# Side-chain changes in a minibinder against a Fusobacteriaceae nucleotidyltransferase domain

A surface that mixes nonpolar side chains with charged ones poses a chemical problem: a binder has to shield the former from water without burying the latter unpaired. The site studied here, on a nucleotidyltransferase domain-containing protein from Fusobacteriaceae, was such a surface, with aromatic and aliphatic residues lying among acidic groups and an arginine.

Target sequence: MKDEIIQIILEKLKDIDKEIVYIFGSYAKKENTEDSDVDIAFYSKDEYDSFDIFLLAQEISSEIKKEVDLVQLKNSSTVFQKEVVENGIYIYEKSSTLREKFELLVYKKYFKLNEERKEIIDNYEV

Starting minibinder, 93 residues: MSLLEAAKISEEALEEVKEGIEEGDFEKASENMEKVESVMYEAIGDNEKLREKFEEALEKATYEGATTRLGKLRAKSAIEELKFAIYALVGLQ

A model of the two together, with the target as the first chain:
Amino acid sequence: MKDEIIQIILEKLKDIDKEIVYIFGSYAKKENTEDSDVDIAFYSKDEYDSFDIFLLAQEISSEIKKEVDLVQLKNSSTVFQKEVVENGIYIYEKSSTLREKFELLVYKKYFKLNEERKEIIDNYEV
Amino acid sequence: MSLLEAAKISEEALEEVKEGIEEGDFEKASENMEKVESVMYEAIGDNEKLREKFEEALEKATYEGATTRLGKLRAKSAIEELKFAIYALVGLQ
């Protein structure tokens, strides 16, 4: 992804009190084409109104001339967060310590879900 | 049918739901979600607390509007979350 596009994204997100911004989907997997959507996720301790986030995505889309999806991770499921953390590329971090802690917590939560499932199967298996 | 057996059947059906979402085959997704509901409600029976918790999990497992790449990812993630919630019900019985 061009640095110019990253700079536009980060400028448009300047009023969001964000800890981390990721690019994910086809751009992160290098499977993108000229017409590929730009998938953006951010983590903030604050929760933002979904309509405001949609409008912001449209503003970014207009400026970079690509379809843009913008997702706030705070309200996303553990499984979705794990997908973004595992397969995404961060383009902004307030602090590397905070980003690494968030990512480890996401993996820990996901691993716990799987352990609980396996334990239940083992305990109730006849 | 035990709740664990229903959960295992549901897990298999939920994989078909995710595949249907990915393929854009929402009839396949819907049919398999109906199977999940059928086996889970049968196994839950008259247990109102388990029924309420199952219904809470079902409400979060939406795939309506899952026609875009992001929508499909969100929907498949929600379906996977439903799988974990169903197994949690087994542990609560």

All structures and effects on binding came from a computer model's assessment of the interface, and none was measured.

The starting design met the target mainly through its fourth helix, which ran from target F24 and F80, past V79, to R117 and I120. Its first helix added contacts with target R117, I121, Y124 and E125. Each design was made from the running best and compared with it.

## 1. L4N

The binder mutation L4N made the design far less likely to bind, by the model. In the first helix, L4 had rested against target I121, Y124 and E125, and the variant could not be placed reliably on the target. A polar amide probably suited these largely nonpolar contacts poorly. The starting design remained the running best.

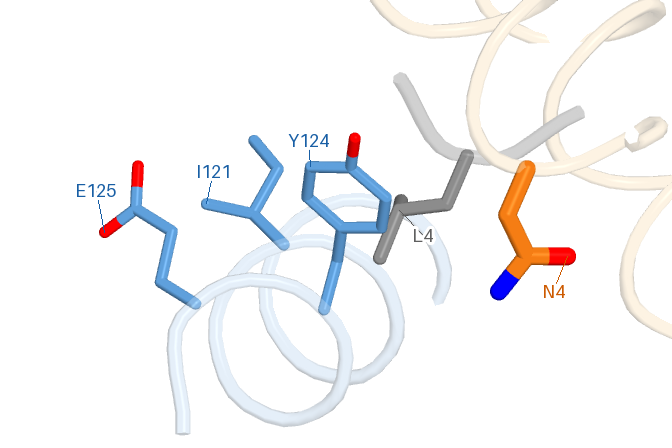
L4N beside target I121, Y124 and E125, with the old side chain in gray, the new one in orange and target residues in blue. Here and below, any dashes link polar atoms that lie close in one sampled model; some don't hold up in repeat predictions, and the text doesn't count them.

## 2. L4I/E81P/A88V

With L4I/E81P/A88V, predicted binding became much less likely, and no dependable complex emerged. Binder E81, in the fourth helix, had lain against target S77 and V79 and hydrogen-bonded to the backbone of T78 and V79, whereas binder A88 had only grazed target I120. Proline would remove those bonds and could distort the helix, although its effect was not separated from the other two mutations.

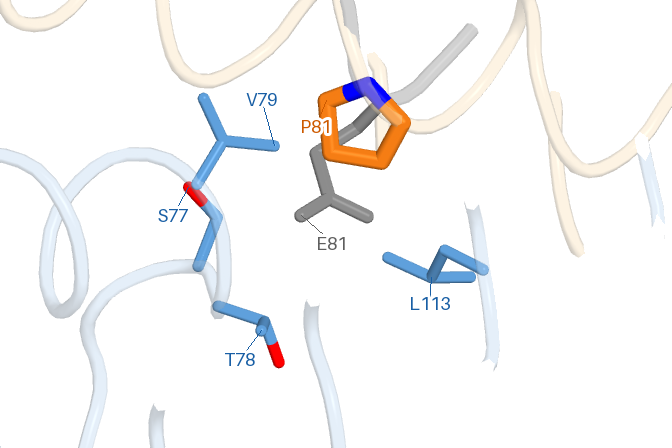
E81P with target S77, T78, V79 and L113.

## 3. L70V/E81R

The model judged L70V/E81R far less likely to bind and left its position on the target uncertain. Binder L70 had contacted target F24, D69, V71 and F80, which a shorter valine might not reach. Arginine at binder position 81 could not accept hydrogen bonds from backbone amides as glutamate can. Either mutation might have been responsible.

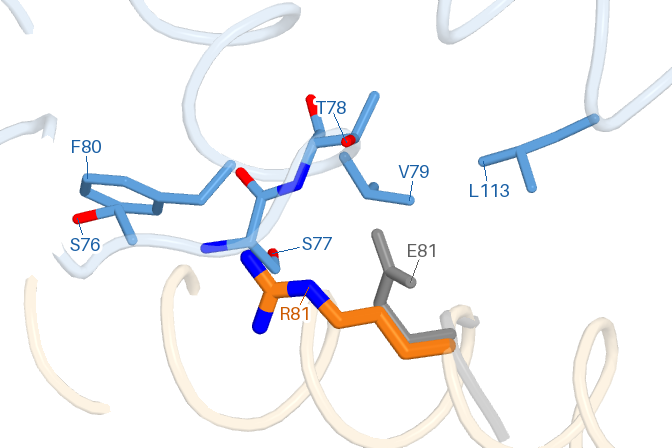
E81R, laid onto the earlier design's pose, near target S77, T78 and V79.

## 4. R69Y

R69Y gave a design that was more likely to bind, by the model. The arginine, at the beginning of the binder's fourth helix, had only brushed target S26, D37 and D39, while the tyrosine settled against target F24 and G25. A flat ring can lie close to a phenylalanine and the exposed backbone of a glycine, which plausibly explained the gain. This design became the running best.

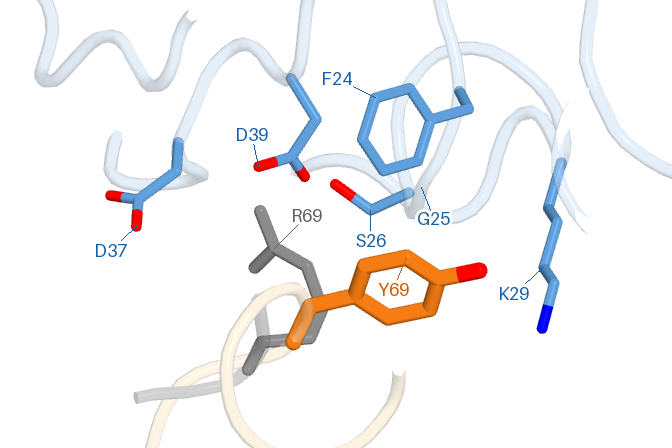
R69Y among target F24, G25, S26, D37 and D39.

## 5. F84D

F84D sharply lowered the modelled likelihood of binding. Binder F84 had been surrounded by target Y110, L113, N114 and R117, and the aspartate variant had no well-defined bound arrangement. Despite the nearby arginine, a small charged group apparently could not replace a large nonpolar ring.

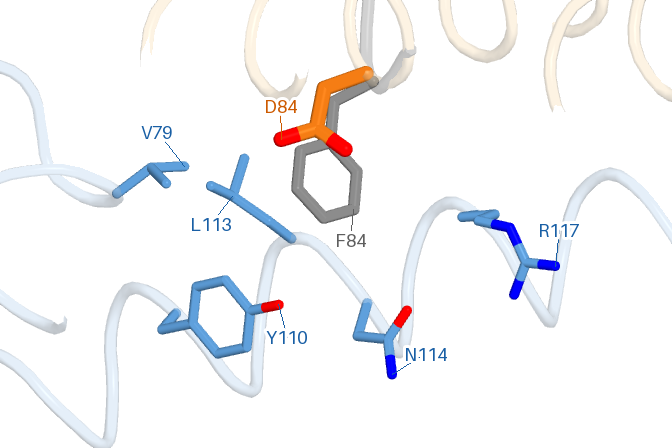
F84D, superimposed on the earlier design's pose, with target V79, Y110, L113, N114 and R117.

## 6. S30D/Y69R

The S30D/Y69R design was predicted to be far less likely to bind. Binder position 30, in the second helix, made no lasting target contact with either residue. Restoring arginine at binder position 69 gave up the packing on target F24 and G25 and put a positive charge near target K29, so this reversion was the more probable cause.

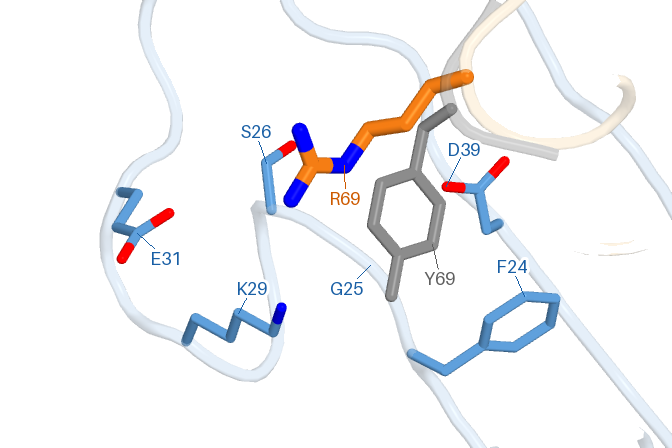
Y69R beside target F24, G25, S26 and K29.

## 7. L4I/K8L

Together, L4I/K8L made binding more likely, by the model. Binder I4 kept only target Y124 of the leucine's three partners, and position 8 exchanged a salt bridge to target E125 for packing against I121 and Y124. Elsewhere, binder E5 gained contact with target Y124 and binder K83 with target R117. Binder V90 lost its packing and backbone hydrogen bond with target Y124, and binder E80 lost a hydrogen bond to target Y110.

Covering nonpolar surface may have been worth more than a salt bridge, but neither mutation was tested alone. Both joined Y69 in the running best.

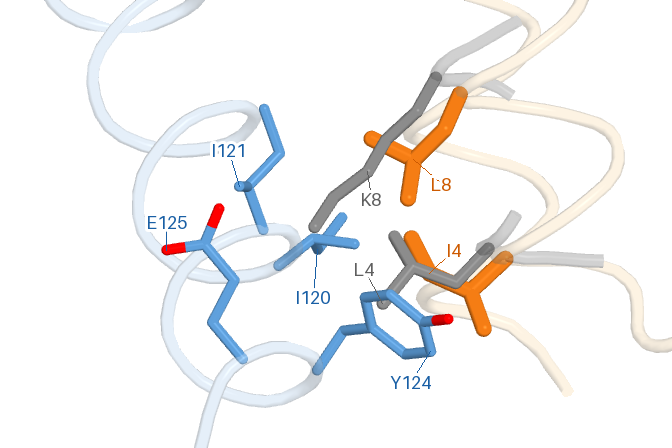
L4I/K8L with target I120, I121, Y124 and E125.

## 8. I4L/E12A/Y69R

I4L/E12A/Y69R left the design much less likely to bind in the model. Binder L4 still touched target Y124, although binder E5 no longer did, and position 12 had no stable contact before or after. Binder R69 formed a salt bridge with target D37, which seemingly did not repay the loss of the ring against F24 and G25.

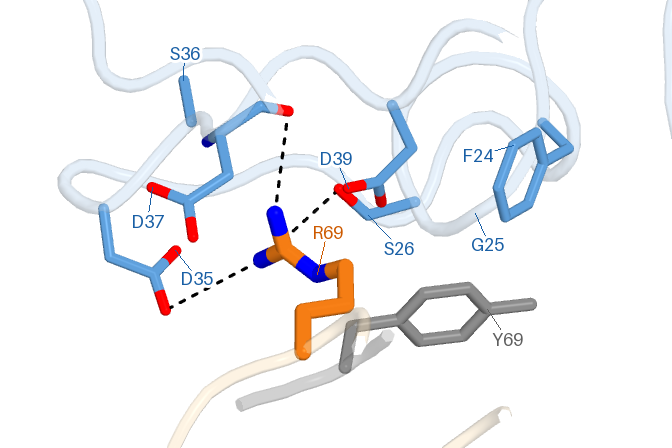
Y69R near target F24, G25, D37 and D39.

## 9. Y69R/R74K

By the model, Y69R/R74K was less likely to bind than the running best. Binder K74 preserved the contact with target F80, while binder R69 paired with target D39 instead of covering F24 and G25. The missing tyrosine was again the likelier cause. The contacts did not explain why the loss was smaller than in designs 6 and 8.

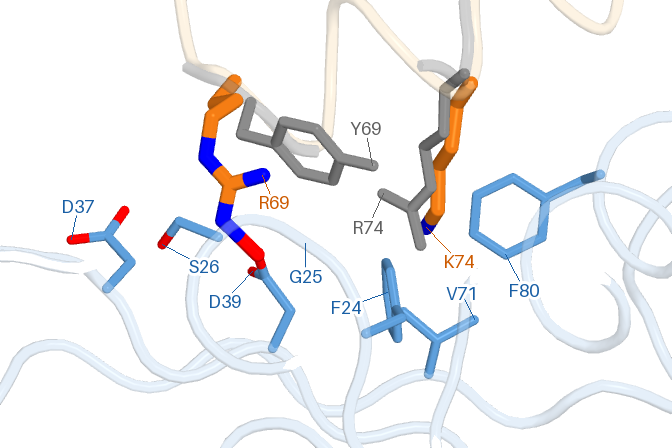
Y69R/R74K with target F24, G25, D39, V71 and F80.

## 10. L70M/L73M/R74M

The triple mutation L70M/L73M/R74M raised the predicted likelihood of binding. Binder M70 retained target F24, D69, V71 and F80 and added D39. Binder M73 retained target F24, F80 and E83 and added V84, while binder M74 stayed on target F80. Binder Y69 also reached target D39, and binder E81 lost a hydrogen bond to target S77.

Methionine is longer and more flexible than leucine and may have fitted more closely around the two target phenylalanines, though no single mutation could be credited. All three were carried into the running best.

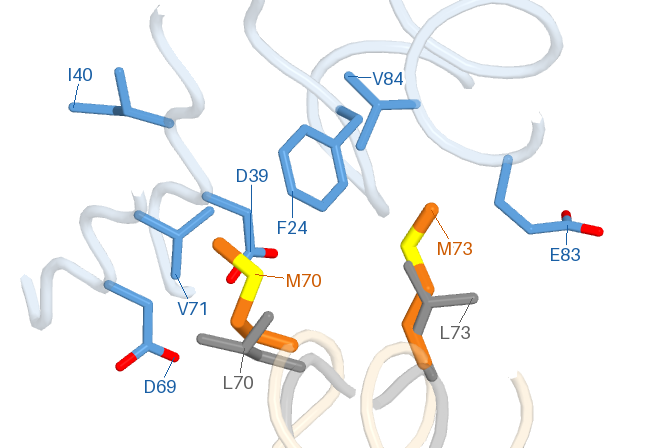
L70M/L73M among target F24, D39, D69, V71, E83 and V84.

## 11. Y69D/S77Q

After Y69D/S77Q, binding was far less likely, by the model. The aspartate lost the tyrosine's contacts with target F24, G25 and D39, and may have been repelled by the acidic residues there. Binder Q77 touched target V79 and F80, as serine had, but its bulk might have shifted the helix. Consistent with some displacement, binder M70 lost target F80, binder M73 lost target V84, and binder E81 lost its bond to the backbone of target T78.

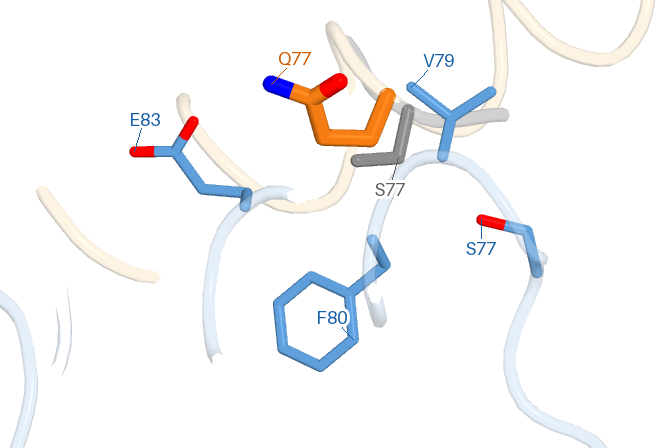
Binder S77Q beside target S77, V79, F80 and E83.

## 12. F84M

The model rated F84M much less likely to bind. Methionine kept target V79, Y110 and L113 but not N114 or R117. Contacts of binder M73 with target V84 and binder K83 with target R117 also disappeared. Nonpolar character alone thus seemed insufficient at this position, where the broad, rigid ring probably filled the space better.

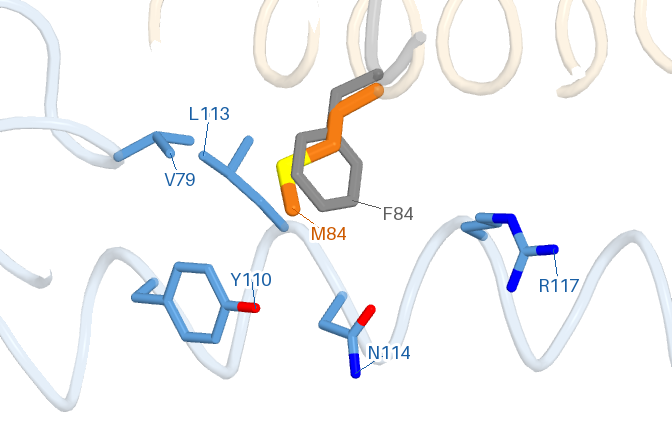
F84M with target V79, Y110, L113, N114 and R117.

## 13. I4L/Y69R/M74K

I4L/Y69R/M74K caused a large drop in the computed likelihood of binding. Binder L4 remained on target Y124, and binder K74 touched target V71 as well as F80. Binder R69 contacted and hydrogen-bonded to target S26 and formed a salt bridge with D39, but left F24 and G25. As in the earlier reversions, polar partners appeared to be a poor exchange for aromatic packing, although the other mutations may have contributed.

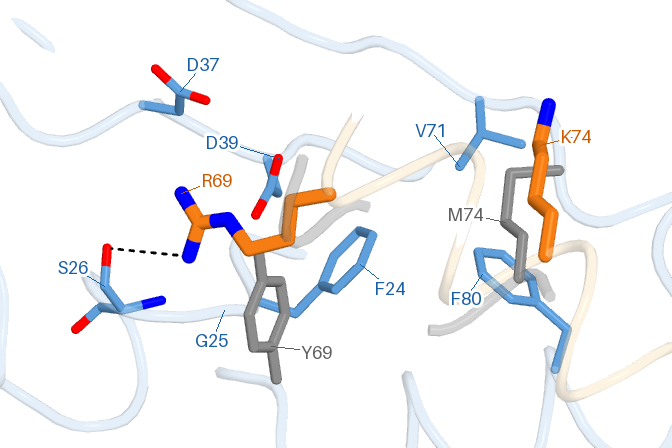
Y69R/M74K near target F24, G25, S26, D39, V71 and F80.

## 14. E11R/M70E/F84K

The E11R/M70E/F84K design was far less likely to bind, according to the model, which found no trustworthy placement for it. Binder E11 had formed a salt bridge with target R117, so arginine there would face a like charge. The other two mutations put charges where binder M70 and F84 had each packed among several target residues. Any of the three could have done the damage.

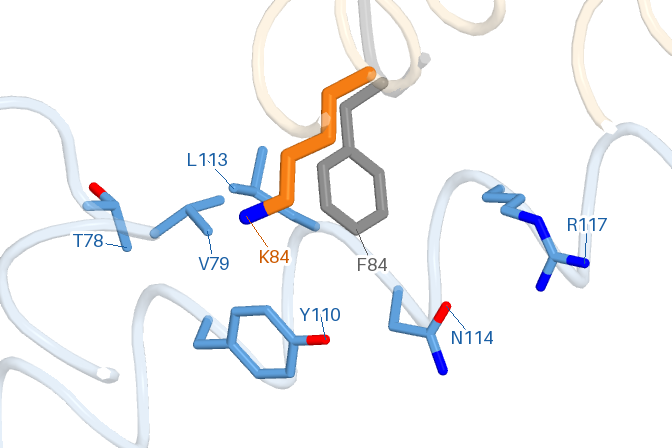
F84K, overlaid on the earlier design's pose, with target V79, Y110, L113, N114 and R117.

## 15. F84N/V90I/G91Q

With F84N/V90I/G91Q, the modelled chance of binding fell steeply. Binder I90 kept its contact with target I120, and binder Q91 packed there more fully than glycine had. However, binder N84 only skimmed target V79, L113 and R117, and binder Y69 lost target D39. Removal of the phenyl ring was the likeliest explanation, in line with designs 5 and 12.

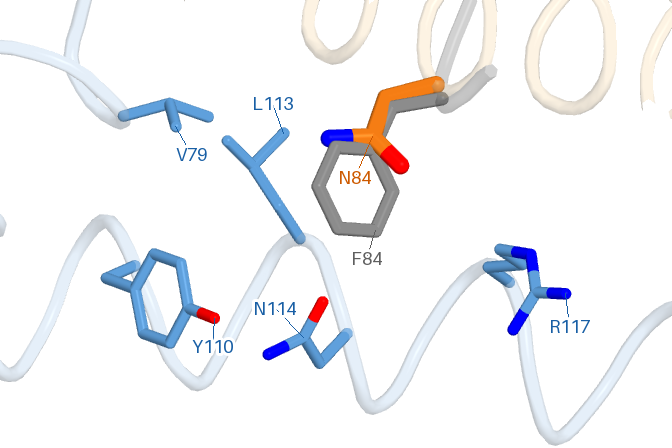
F84N among target V79, Y110, L113, N114 and R117.

## 16. T68K/E81K/V90M

T68K/E81K/V90M was predicted to be much less likely to bind, and its bound geometry was unresolved. Binder T68, in a loop, had made only marginal contact with target D69, and binder V90 had rested on target I120. Lysine could not reproduce the bonds from binder E81 to the backbone of target T78 and V79. Every replacement of E81 fared badly, but each came with other mutations, so its importance remained an inference.

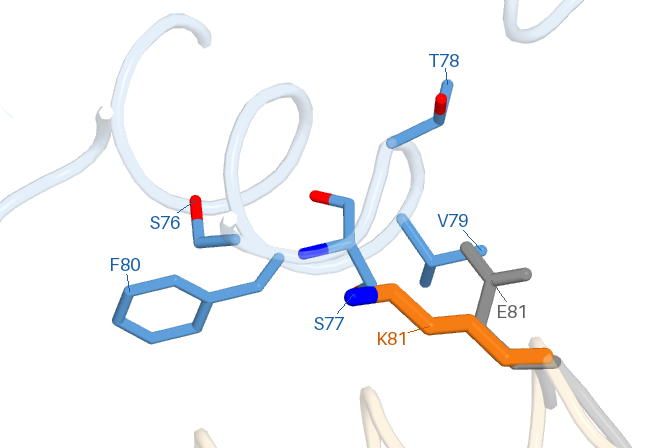
E81K, placed on the earlier design's pose, beside target S77, T78 and V79.

## 17. Y69P

Y69P made the design less likely to bind, by the model. Proline gave up target F24, G25 and D39 for a faint contact with D37, and binder M70 lost target F80. Proline is often tolerated at the start of a helix and carries no charge, which may have limited the cost of losing the aromatic ring.

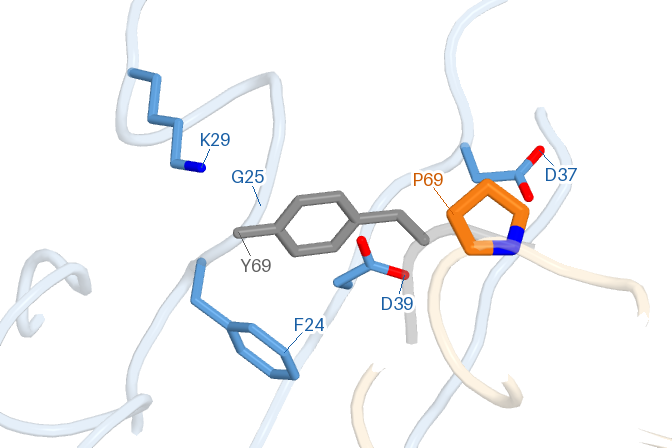
Y69P with target F24, G25, K29, D37 and D39.

## The final design

Design 10 was the best overall and was far more likely to bind than the starting design, by the model. It carried L4I/K8L/R69Y/L70M/L73M/R74M, accumulated in designs 4, 7 and 10.

Final sequence: MSLIEAALISEEALEEVKEGIEEGDFEKASENMEKVESVMYEAIGDNEKLREKFEEALEKATYEGATTYMGKMMAKSAIEELKFAIYALVGLQ

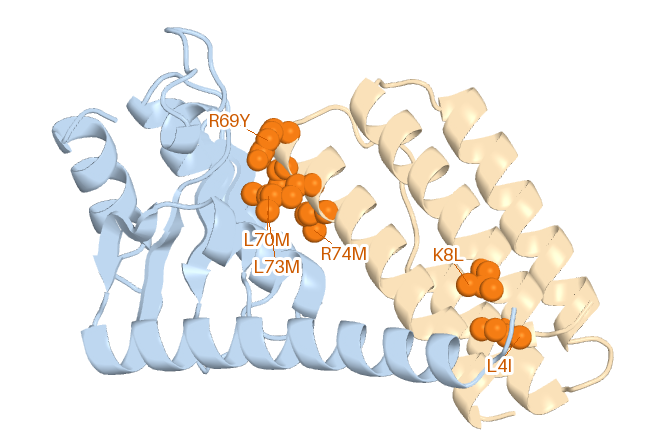
The final complex, with the target in pale blue, the binder in pale orange and side chains that differ from the start as orange spheres.

## What the target wanted from a binder

The predictions favored two aromatic anchors on the binder's fourth helix, both supported by single mutations. One was Y69, against target F24, G25 and D39, and the other was F84, among target V79, Y110, L113, N114 and R117. Between them, methionines at binder positions 70, 73 and 74 were favored as a group around target F24 and F80. Less direct evidence supported a glutamate at binder position 81, accepting hydrogen bonds from the backbone of target T78 and V79.

On the first helix, the predictions favored aliphatic side chains at positions 4 and 8, facing target Y124 and I121. The best design also kept binder E11 paired with target R117, a small binder S77 against target V79 and F80, and binder Y87 across target R117, I120 and I121, although none of these was tested alone.

The predictions argued against a polar residue at binder position 4, any tested substitute for F84 including methionine, and probably proline or a positive charge at position 81. They also argued against giving up binder Y69, even for an arginine that formed a salt bridge with one of the target's aspartates.